The binder covers a largely hydrophobic surface of the competence protein CoiA-like protein from Pediococcus, where a helix lies beside several strands and loops with charged residues form the rim. It is a 91-residue minibinder whose first helix sits in the middle of this patch, while its second and third reach the edges. All structures here are computed, and every verdict on binding comes from a prediction about the interface, not from a measurement.

Target sequence: MKVALTETGKLVKAATAIAKGRYYCPQCHRPLRLCAGRYRNKYFAHVAENKPKLGSEESRRHKIGKTRLRDYFMKLGLEVQTEYYFPGIKRRGDVVVRAHGEIYVIEYQCSPITVSEIRQRTYDYQQVSKHVYWIAGPQHCKEKGLLATMQKFGRYATRYGWWFLAWDALADNTPWLFYQVYRQLFGKITYLKQPLLVNDSKISIQTKPNSLTNSTNLIREVRQLERHVLGTKIDQRYLKVQQLCYEKGHSLLGCPWVVHVPQNCTDFWHLSPPILNRICILLMLEEPNGVNGWISEEVDQEFWNYLVNHHWIVKREQRWQFRGRAVTWFPDASTKINALKGNLNELRK

Starting binder, the first parent: MRRRRRRRRRENNGYFLFYHMYVAMVEENLNEEVEKAIDEYEDMLADYDYTEEELIEIQREIIKILIEGGRSGDNEELARKIRELIEKYKS

Folding the sequences together gives this model.
Amino acid sequence: MKVALTETGKLVKAATAIAKGRYYCPQCHRPLRLCAGRYRNKYFAHVAENKPKLGSEESRRHKIGKTRLRDYFMKLGLEVQTEYYFPGIKRRGDVVVRAHGEIYVIEYQCSPITVSEIRQRTYDYQQVSKHVYWIAGPQHCKEKGLLATMQKFGRYATRYGWWFLAWDALADNTPWLFYQVYRQLFGKITYLKQPLLVNDSKISIQTKPNSLTNSTNLIREVRQLERHVLGTKIDQRYLKVQQLCYEKGHSLLGCPWVVHVPQNCTDFWHLSPPILNRICILLMLEEPNGVNGWISEEVDQEFWNYLVNHHWIVKREQRWQFRGRAVTWFPDASTKINALKGNLNELRK
Amino acid sequence: MRRRRRRRRRENNGYFLFYHMYVAMVEENLNEEVEKAIDEYEDMLADYDYTEEELIEIQREIIKILIEGGRSGDNEELARKIRELIEKYKS
């Protein structure tokens, strides 16, 4: 190979290239190294990348996925290219589609990636396209990793709620839509999912009730908090909040019933489970002067809106505080459960 | 022209991939009439049996309507064009 691209997208000949330059293949944009052959013949050769071995399942999945995406867009009569290099931003898009005067960048992410890397790549693509899509590979769909998946790939739309696309191109002909994604009170991620086969299903937004459920479910949640606090497995997040409760003269296991409402949460950015974050919000609201007014932008929106709409808190002079009586704390879980009937009407108002 | 017979649900290929990717990326504040027209379009796809070639052509048309209509911002025109597409393919 006698010609390469520089970092700036200029073509250079191997004969005139400098030894310590960075070079890229004009066709595939993979790194090249400058080599000296016999009789001082210079040429470019591909550098072995730190990537999966030839025939690895992840590398094969990624290649098949890009090929199938290309074939889909070609069937739609659209101009499409795989591994298209954008010189101005120094990025290679997995699948780049041109449709009706617009450019669409589609990334099929099978390997691990950080939130920071996704944000930087998305920002860079946004310099050349208004339309950047990410499709998560199956390694990102493991139940224990779904919080990180939402931080990386999660987006909001009125039609779907919080959503992301996921695809195992070795198993499925088309991506799956994961939608109405919520955190539950103790942090489990719930969702609906559907293949993008439109003919047999309609995707609709289901309105999940954020209101109080029945007494059995509320008691179960109190028992679940007990298991996290009194269990043999140490969780520093629960211990930290328990200490904060004790410093204010409260029992974590006796936390107010309001933290159990609403049932769903769309805060994917805090590592602690929603119940703990809600308890901390209540502790902050107990300060004599309340909390700074912009706190409402940083917290669990479903819980905050519940507190506002049900008249638990009011904003005065840039600060939020309890409206009249503060919430009730109980000495323990048993006392809290025994008081449930007396609290139901106030929670449902 | 012969009216299409309604059919039981059948599985089809993923020719609607781009439609859903686009709709998922469209700004959340779709107009109520556009949302209703989109629901009617999706009902048509669920209620009628189309050939593979018809599904490809339907996808080409709806994507064009959505992209051009989103650019123009004329929601009544967009909803009208969606409904015209529905009537074209229900017959």

Would changing the binder's arginine 60 to glutamate and arginine 71 to proline hurt its grip?

Prediction: Yes, it would greatly weaken binding, and the parent stays. In the third helix, Arg60 hydrogen-bonds to the backbone of target Lys75 and Leu76, while Arg71 bonds to the backbone of target His100 and forms a salt bridge with Glu102. The mutant cannot be placed reliably on the target. Charge reversal or a helix-breaking proline could each be responsible.

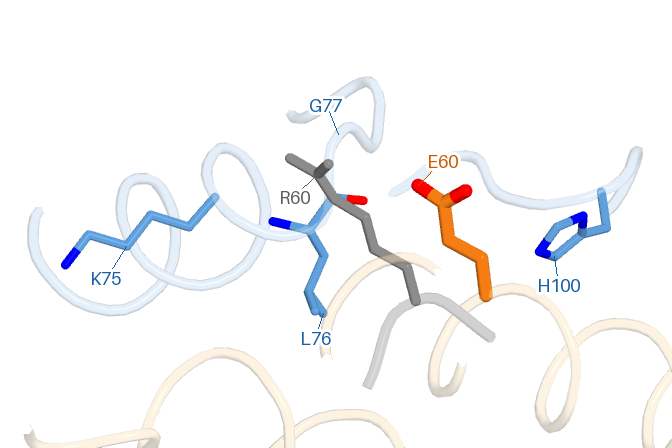
Arginine 60 to glutamate, with the old side chain gray, the new one orange, and target Lys75, Leu76, Gly77 and His100 blue. In every panel, a dashed line is a polar contact in that particular model; the text follows the consensus of the predictions, so the two can differ.

If the asparagine 29 to methionine mutant were made, would it lose grip?

Prediction: No, its grip stays about the same, and the substitution is not kept. This loop asparagine only grazes target Thr158, and methionine finds no lasting partner, so the position probably contributes little.

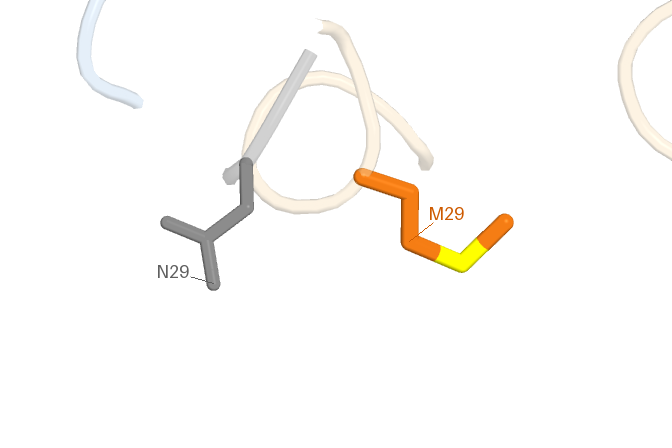
Asparagine 29 to methionine, with the old binder overlaid on the new pose and no target residue near enough to draw.

Does histidine 20 to tyrosine favour or disfavour binding?

Prediction: It favours binding, and this mutant becomes the parent. Both rings reach from the first helix to target Leu196 and Ile203, but the larger tyrosine may cover these hydrophobic side chains better. Elsewhere, binder Ile38 gains contact with target Arg159, and binder Ile67 with target Tyr104.

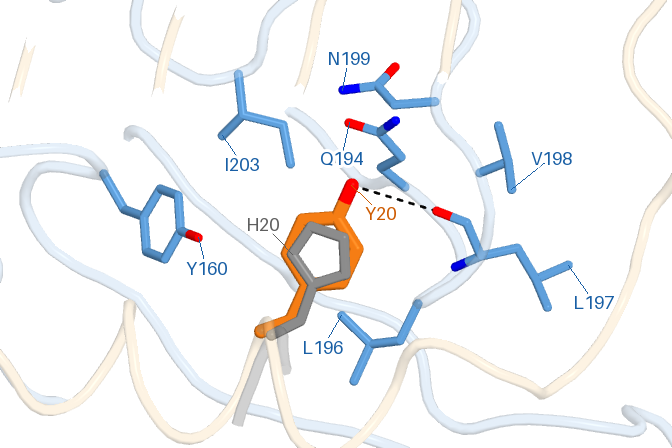
Histidine 20 to tyrosine, near target Tyr160, Gln194, Leu196 and Ile203.

Does phenylalanine 18 to leucine damage binding?

Prediction: It doesn't; binding is about level, and the parent keeps Phe18. This first-helix ring rests against target Tyr72, Phe73 and Tyr104. Leucine retains the last two, suggesting that a smaller hydrophobic side chain can do much the same job.

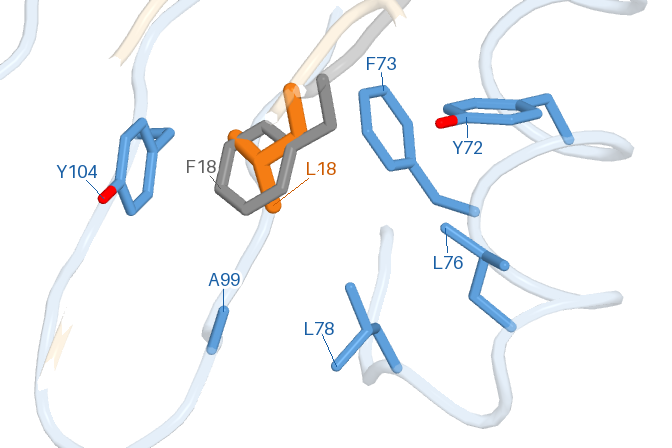
Phenylalanine 18 to leucine, among target Tyr72, Phe73, Leu76, Leu78, Ala99 and Tyr104.

Would lysine 64 to histidine hurt the binder's grip?

Prediction: Yes, it would weaken binding, so Lys64 stays. Both residues lie against target His100 from the third helix, and histidine even adds a hydrogen bond, so local contacts don't explain the result. The cost may lie in the first helix, where binder Ala24 and Met25 lose interactions with target Trp163.

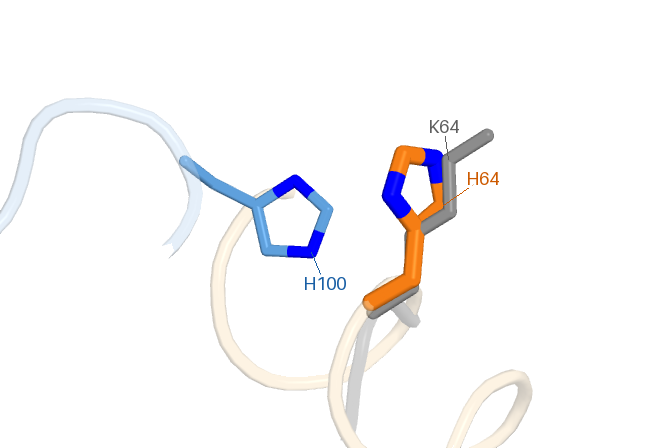
Lysine 64 to histidine, beside target His100.

If the arginine 60 to aspartate mutant were made, would it lose grip?

Prediction: Yes, its grip would loosen sharply, and Arg60 stays. The parent's arginine bonds to the backbone of target Lys75 and Leu76, whereas the mutant has no dependable bound arrangement. Carbonyl oxygens at the end of that target helix probably welcome a positive hydrogen-bond donor and repel an acid, which also fits the earlier mutant containing Glu60.

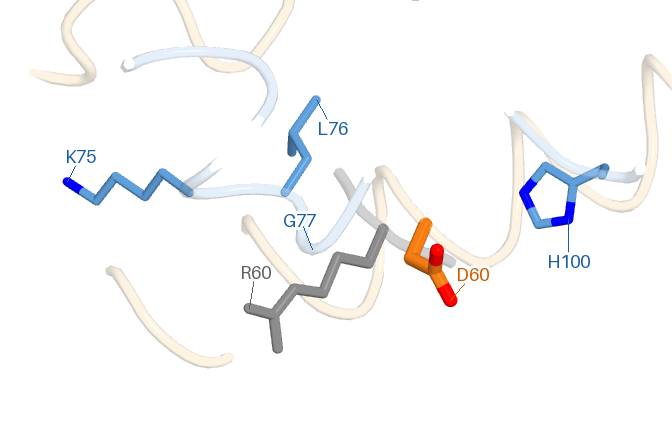
Arginine 60 to aspartate, with target Lys75, Leu76, Gly77 and His100.

Does arginine 10 to glutamate favour or disfavour binding?

Prediction: It does neither, and the parent is unchanged. Arg10, in the binder's opening loop, forms a salt bridge with target Asp200, while glutamate makes no persistent contact. A bridge from a presumably mobile loop may be worth little.

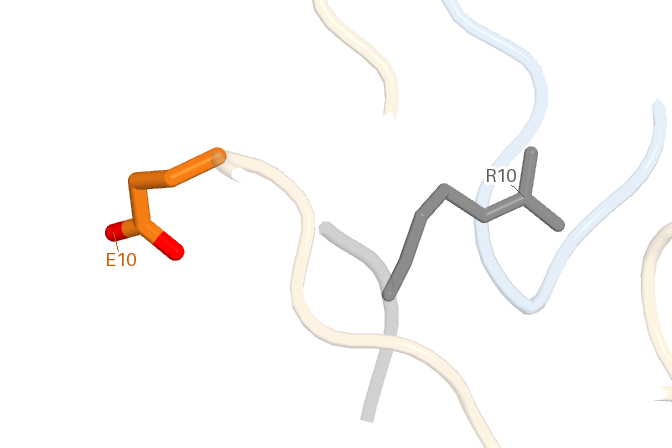
Arginine 10 to glutamate, with the old binder superposed on the new pose and no target residue within drawing range.

Does valine 23 to isoleucine damage binding?

Prediction: It doesn't; binding holds steady, and Val23 remains. Isoleucine preserves this first-helix contact with target Tyr160 and also reaches Arg159, while binder Asn29 loses a hydrogen bond to target Thr158. The extra methyl group seems to bring no net benefit.

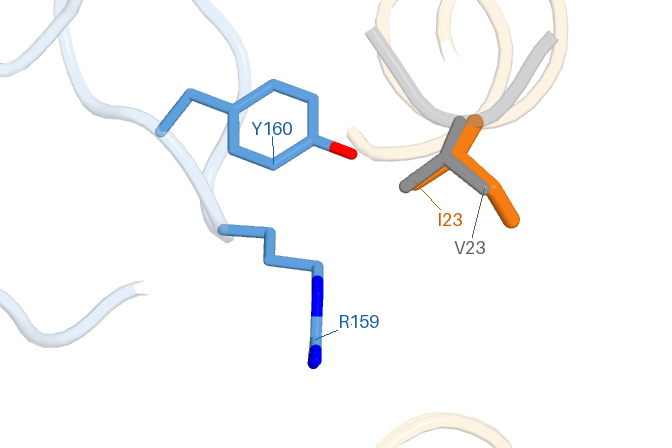
Valine 23 to isoleucine, beside target Arg159 and Tyr160.

Would methionine 25 to glutamate, together with alanine 46 to arginine, hurt the binder's grip?

Prediction: No, the pair would improve it, and both enter the parent. In the first helix, Met25 lies against target Tyr133, Arg155 and Trp163, whereas glutamate hydrogen-bonds to target His131 and Tyr133, plausible donors for a carboxylate. In the second helix, Ala46 scarcely reaches target Asn199, whereas arginine contacts Val198, Asn199 and Lys202, despite the lysine's like charge. Neither substitution is tried alone, so the credit cannot be divided.

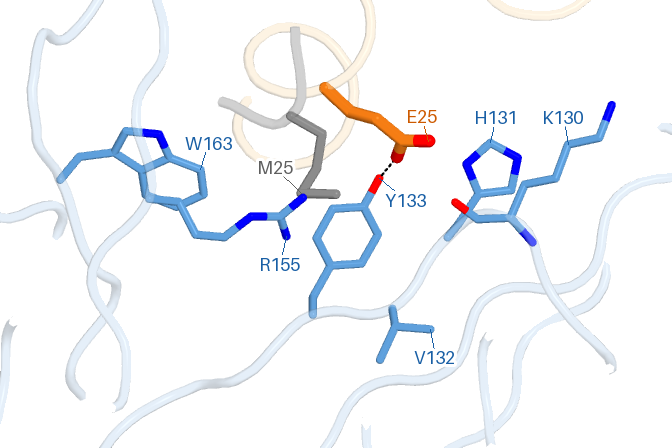
Methionine 25 to glutamate, near target His131, Tyr133, Arg155 and Trp163.

If a mutant combined tyrosine 20 to phenylalanine with valine 23 to alanine, would it lose grip?

Prediction: Yes, its grip would loosen, and neither is kept. Tyr20 touches target Tyr160, Leu196 and Ile203; phenylalanine leaves Ile203 and adds Trp163, Leu165 and Leu177. Position 23 trades a faint contact with target Arg159 for one with Tyr160. The binder shifts, and its Met21 loses target Leu165. The missing hydroxyl, the smaller alanine or both may seat the helix less well.

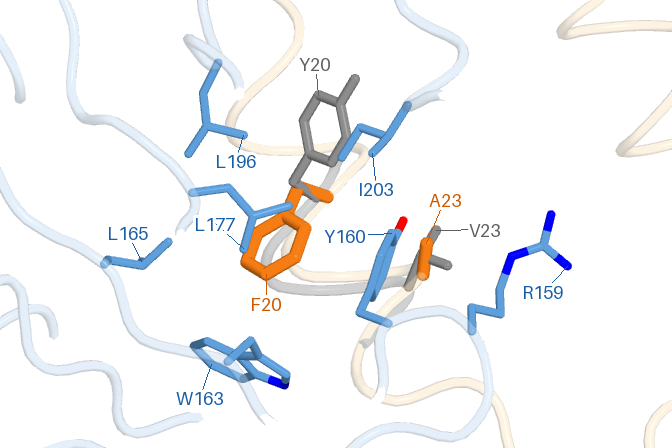
Tyrosine 20 to phenylalanine and valine 23 to alanine, among target Arg159, Tyr160, Trp163, Leu196 and Ile203.

Does glycine 14 to glutamate favour or disfavour binding?

Prediction: It disfavours binding, so Gly14 stays. Glycine just brushes target Leu197, while glutamate gains a salt bridge with target Lys75. That gain doesn't explain the outcome; perhaps the loop before the first helix needs glycine's backbone freedom.

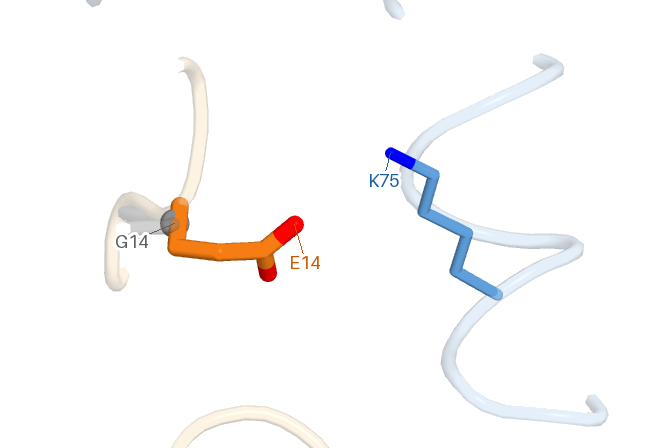
Glycine 14 to glutamate, beside target Lys75.

Does glutamate 27 to serine damage binding?

Prediction: It doesn't; binding improves, and Ser27 joins the parent. At the end of the first helix, glutamate lies against target Ala157, Thr158 and Arg159, bonding to the backbone of the last two. Serine keeps only the Thr158 bond. Its small size may let the binder settle, since binder Phe18 gains contact with target Leu76, and binder Gln59 with target Tyr72.

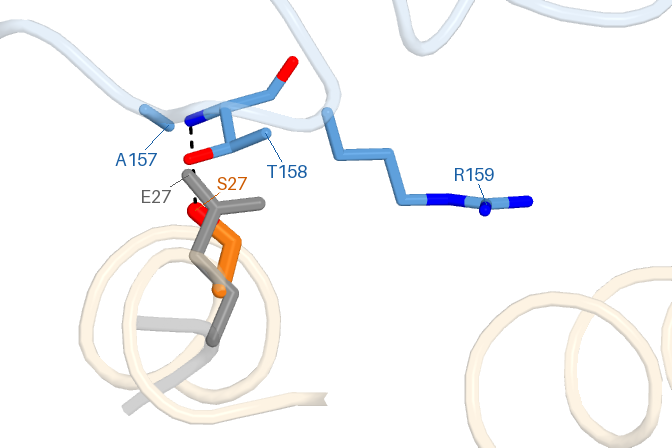
Glutamate 27 to serine, beside target Ala157, Thr158 and Arg159.

Would methionine 21 to serine hurt the binder's grip?

Prediction: Yes, it would weaken binding severely, and Met21 stays. Methionine extends from the first helix to target Ile106, Tyr133 and Leu165. Short, polar serine reaches only Tyr133, probably leaving a hydrophobic pocket unfilled. Binder Phe18 also loses target Leu76, Leu78 and Ala99.

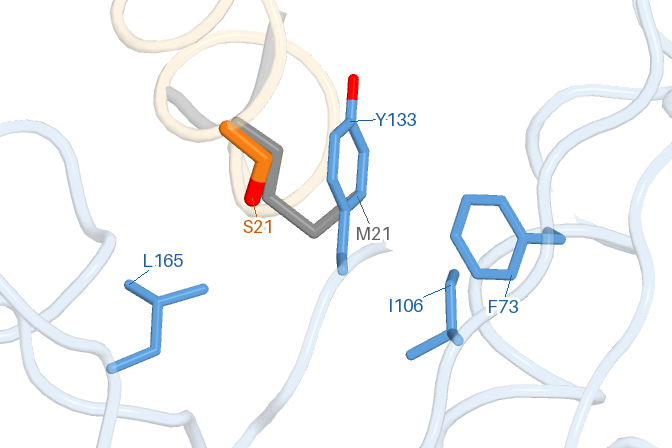
Methionine 21 to serine, among target Phe73, Ile106, Tyr133 and Leu165.

If the tyrosine 22 to leucine mutant were made, would it lose grip?

Prediction: No, its grip would tighten, and Leu22 is kept. Both side chains rest on target Tyr104. Compact, helix-friendly leucine may help its first-helix neighbours fit: binder Tyr20 gains interactions with target Tyr160 and Leu177, and the backbone of binder Met21 bonds to target Tyr133.

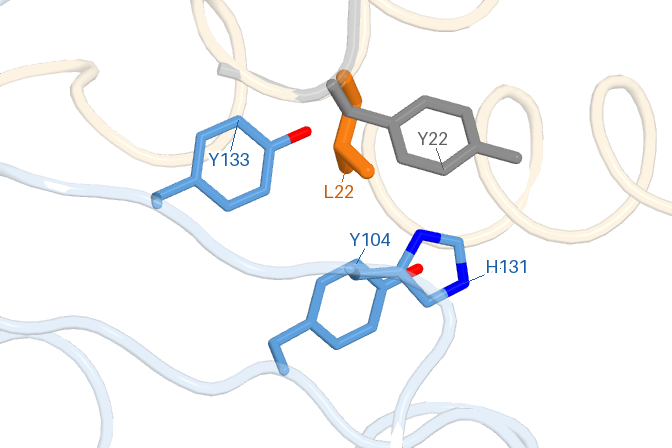
Tyrosine 22 to leucine, near target Tyr104, His131 and Tyr133.

This last mutant is the best design overall and is predicted to bind far better than the start. It carries histidine 20 to tyrosine, tyrosine 22 to leucine, methionine 25 to glutamate, glutamate 27 to serine and alanine 46 to arginine.

Final binder: MRRRRRRRRRENNGYFLFYYMLVAEVSENLNEEVEKAIDEYEDMLRDYDYTEEELIEIQREIIKILIEGGRSGDNEELARKIRELIEKYKS

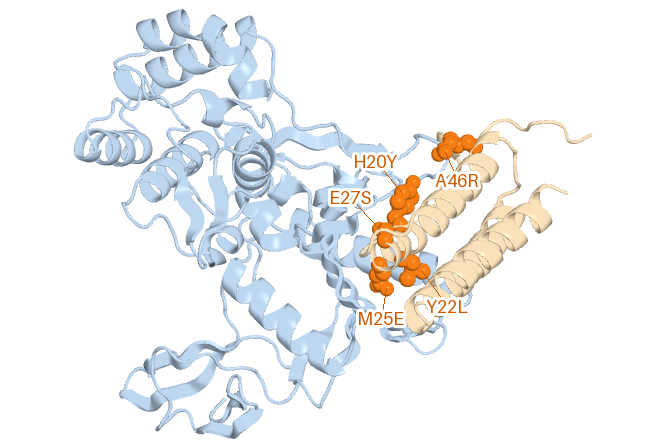
The whole final complex, with the target pale blue, the binder pale orange and side chains that differ from the start as orange spheres.

What does this target want from a binder?

The predictions favour a first helix with a hydrophobic face: methionine at 21 reaching target Ile106 and Leu165, phenylalanine or leucine at 18, tyrosine at 20, and leucine rather than tyrosine at 22. They prefer serine to glutamate at 27, and favour Glu25 and Arg46 as a pair. At the rim, they call for arginine at binder position 60, facing the backbone of target Lys75 and Leu76. Binder Glu35, Asp39 and Glu42 form modelled salt bridges with target Arg159, though no mutant tests them.

The predictions argue most strongly against an acid at binder position 60 or serine at 21. They also disfavour Glu14, His64, and Phe20 combined with Ala23, while Pro71 is suspect but untested alone. An added hydrogen bond or salt bridge does not ensure better predicted binding; how the whole first helix sits appears to matter more.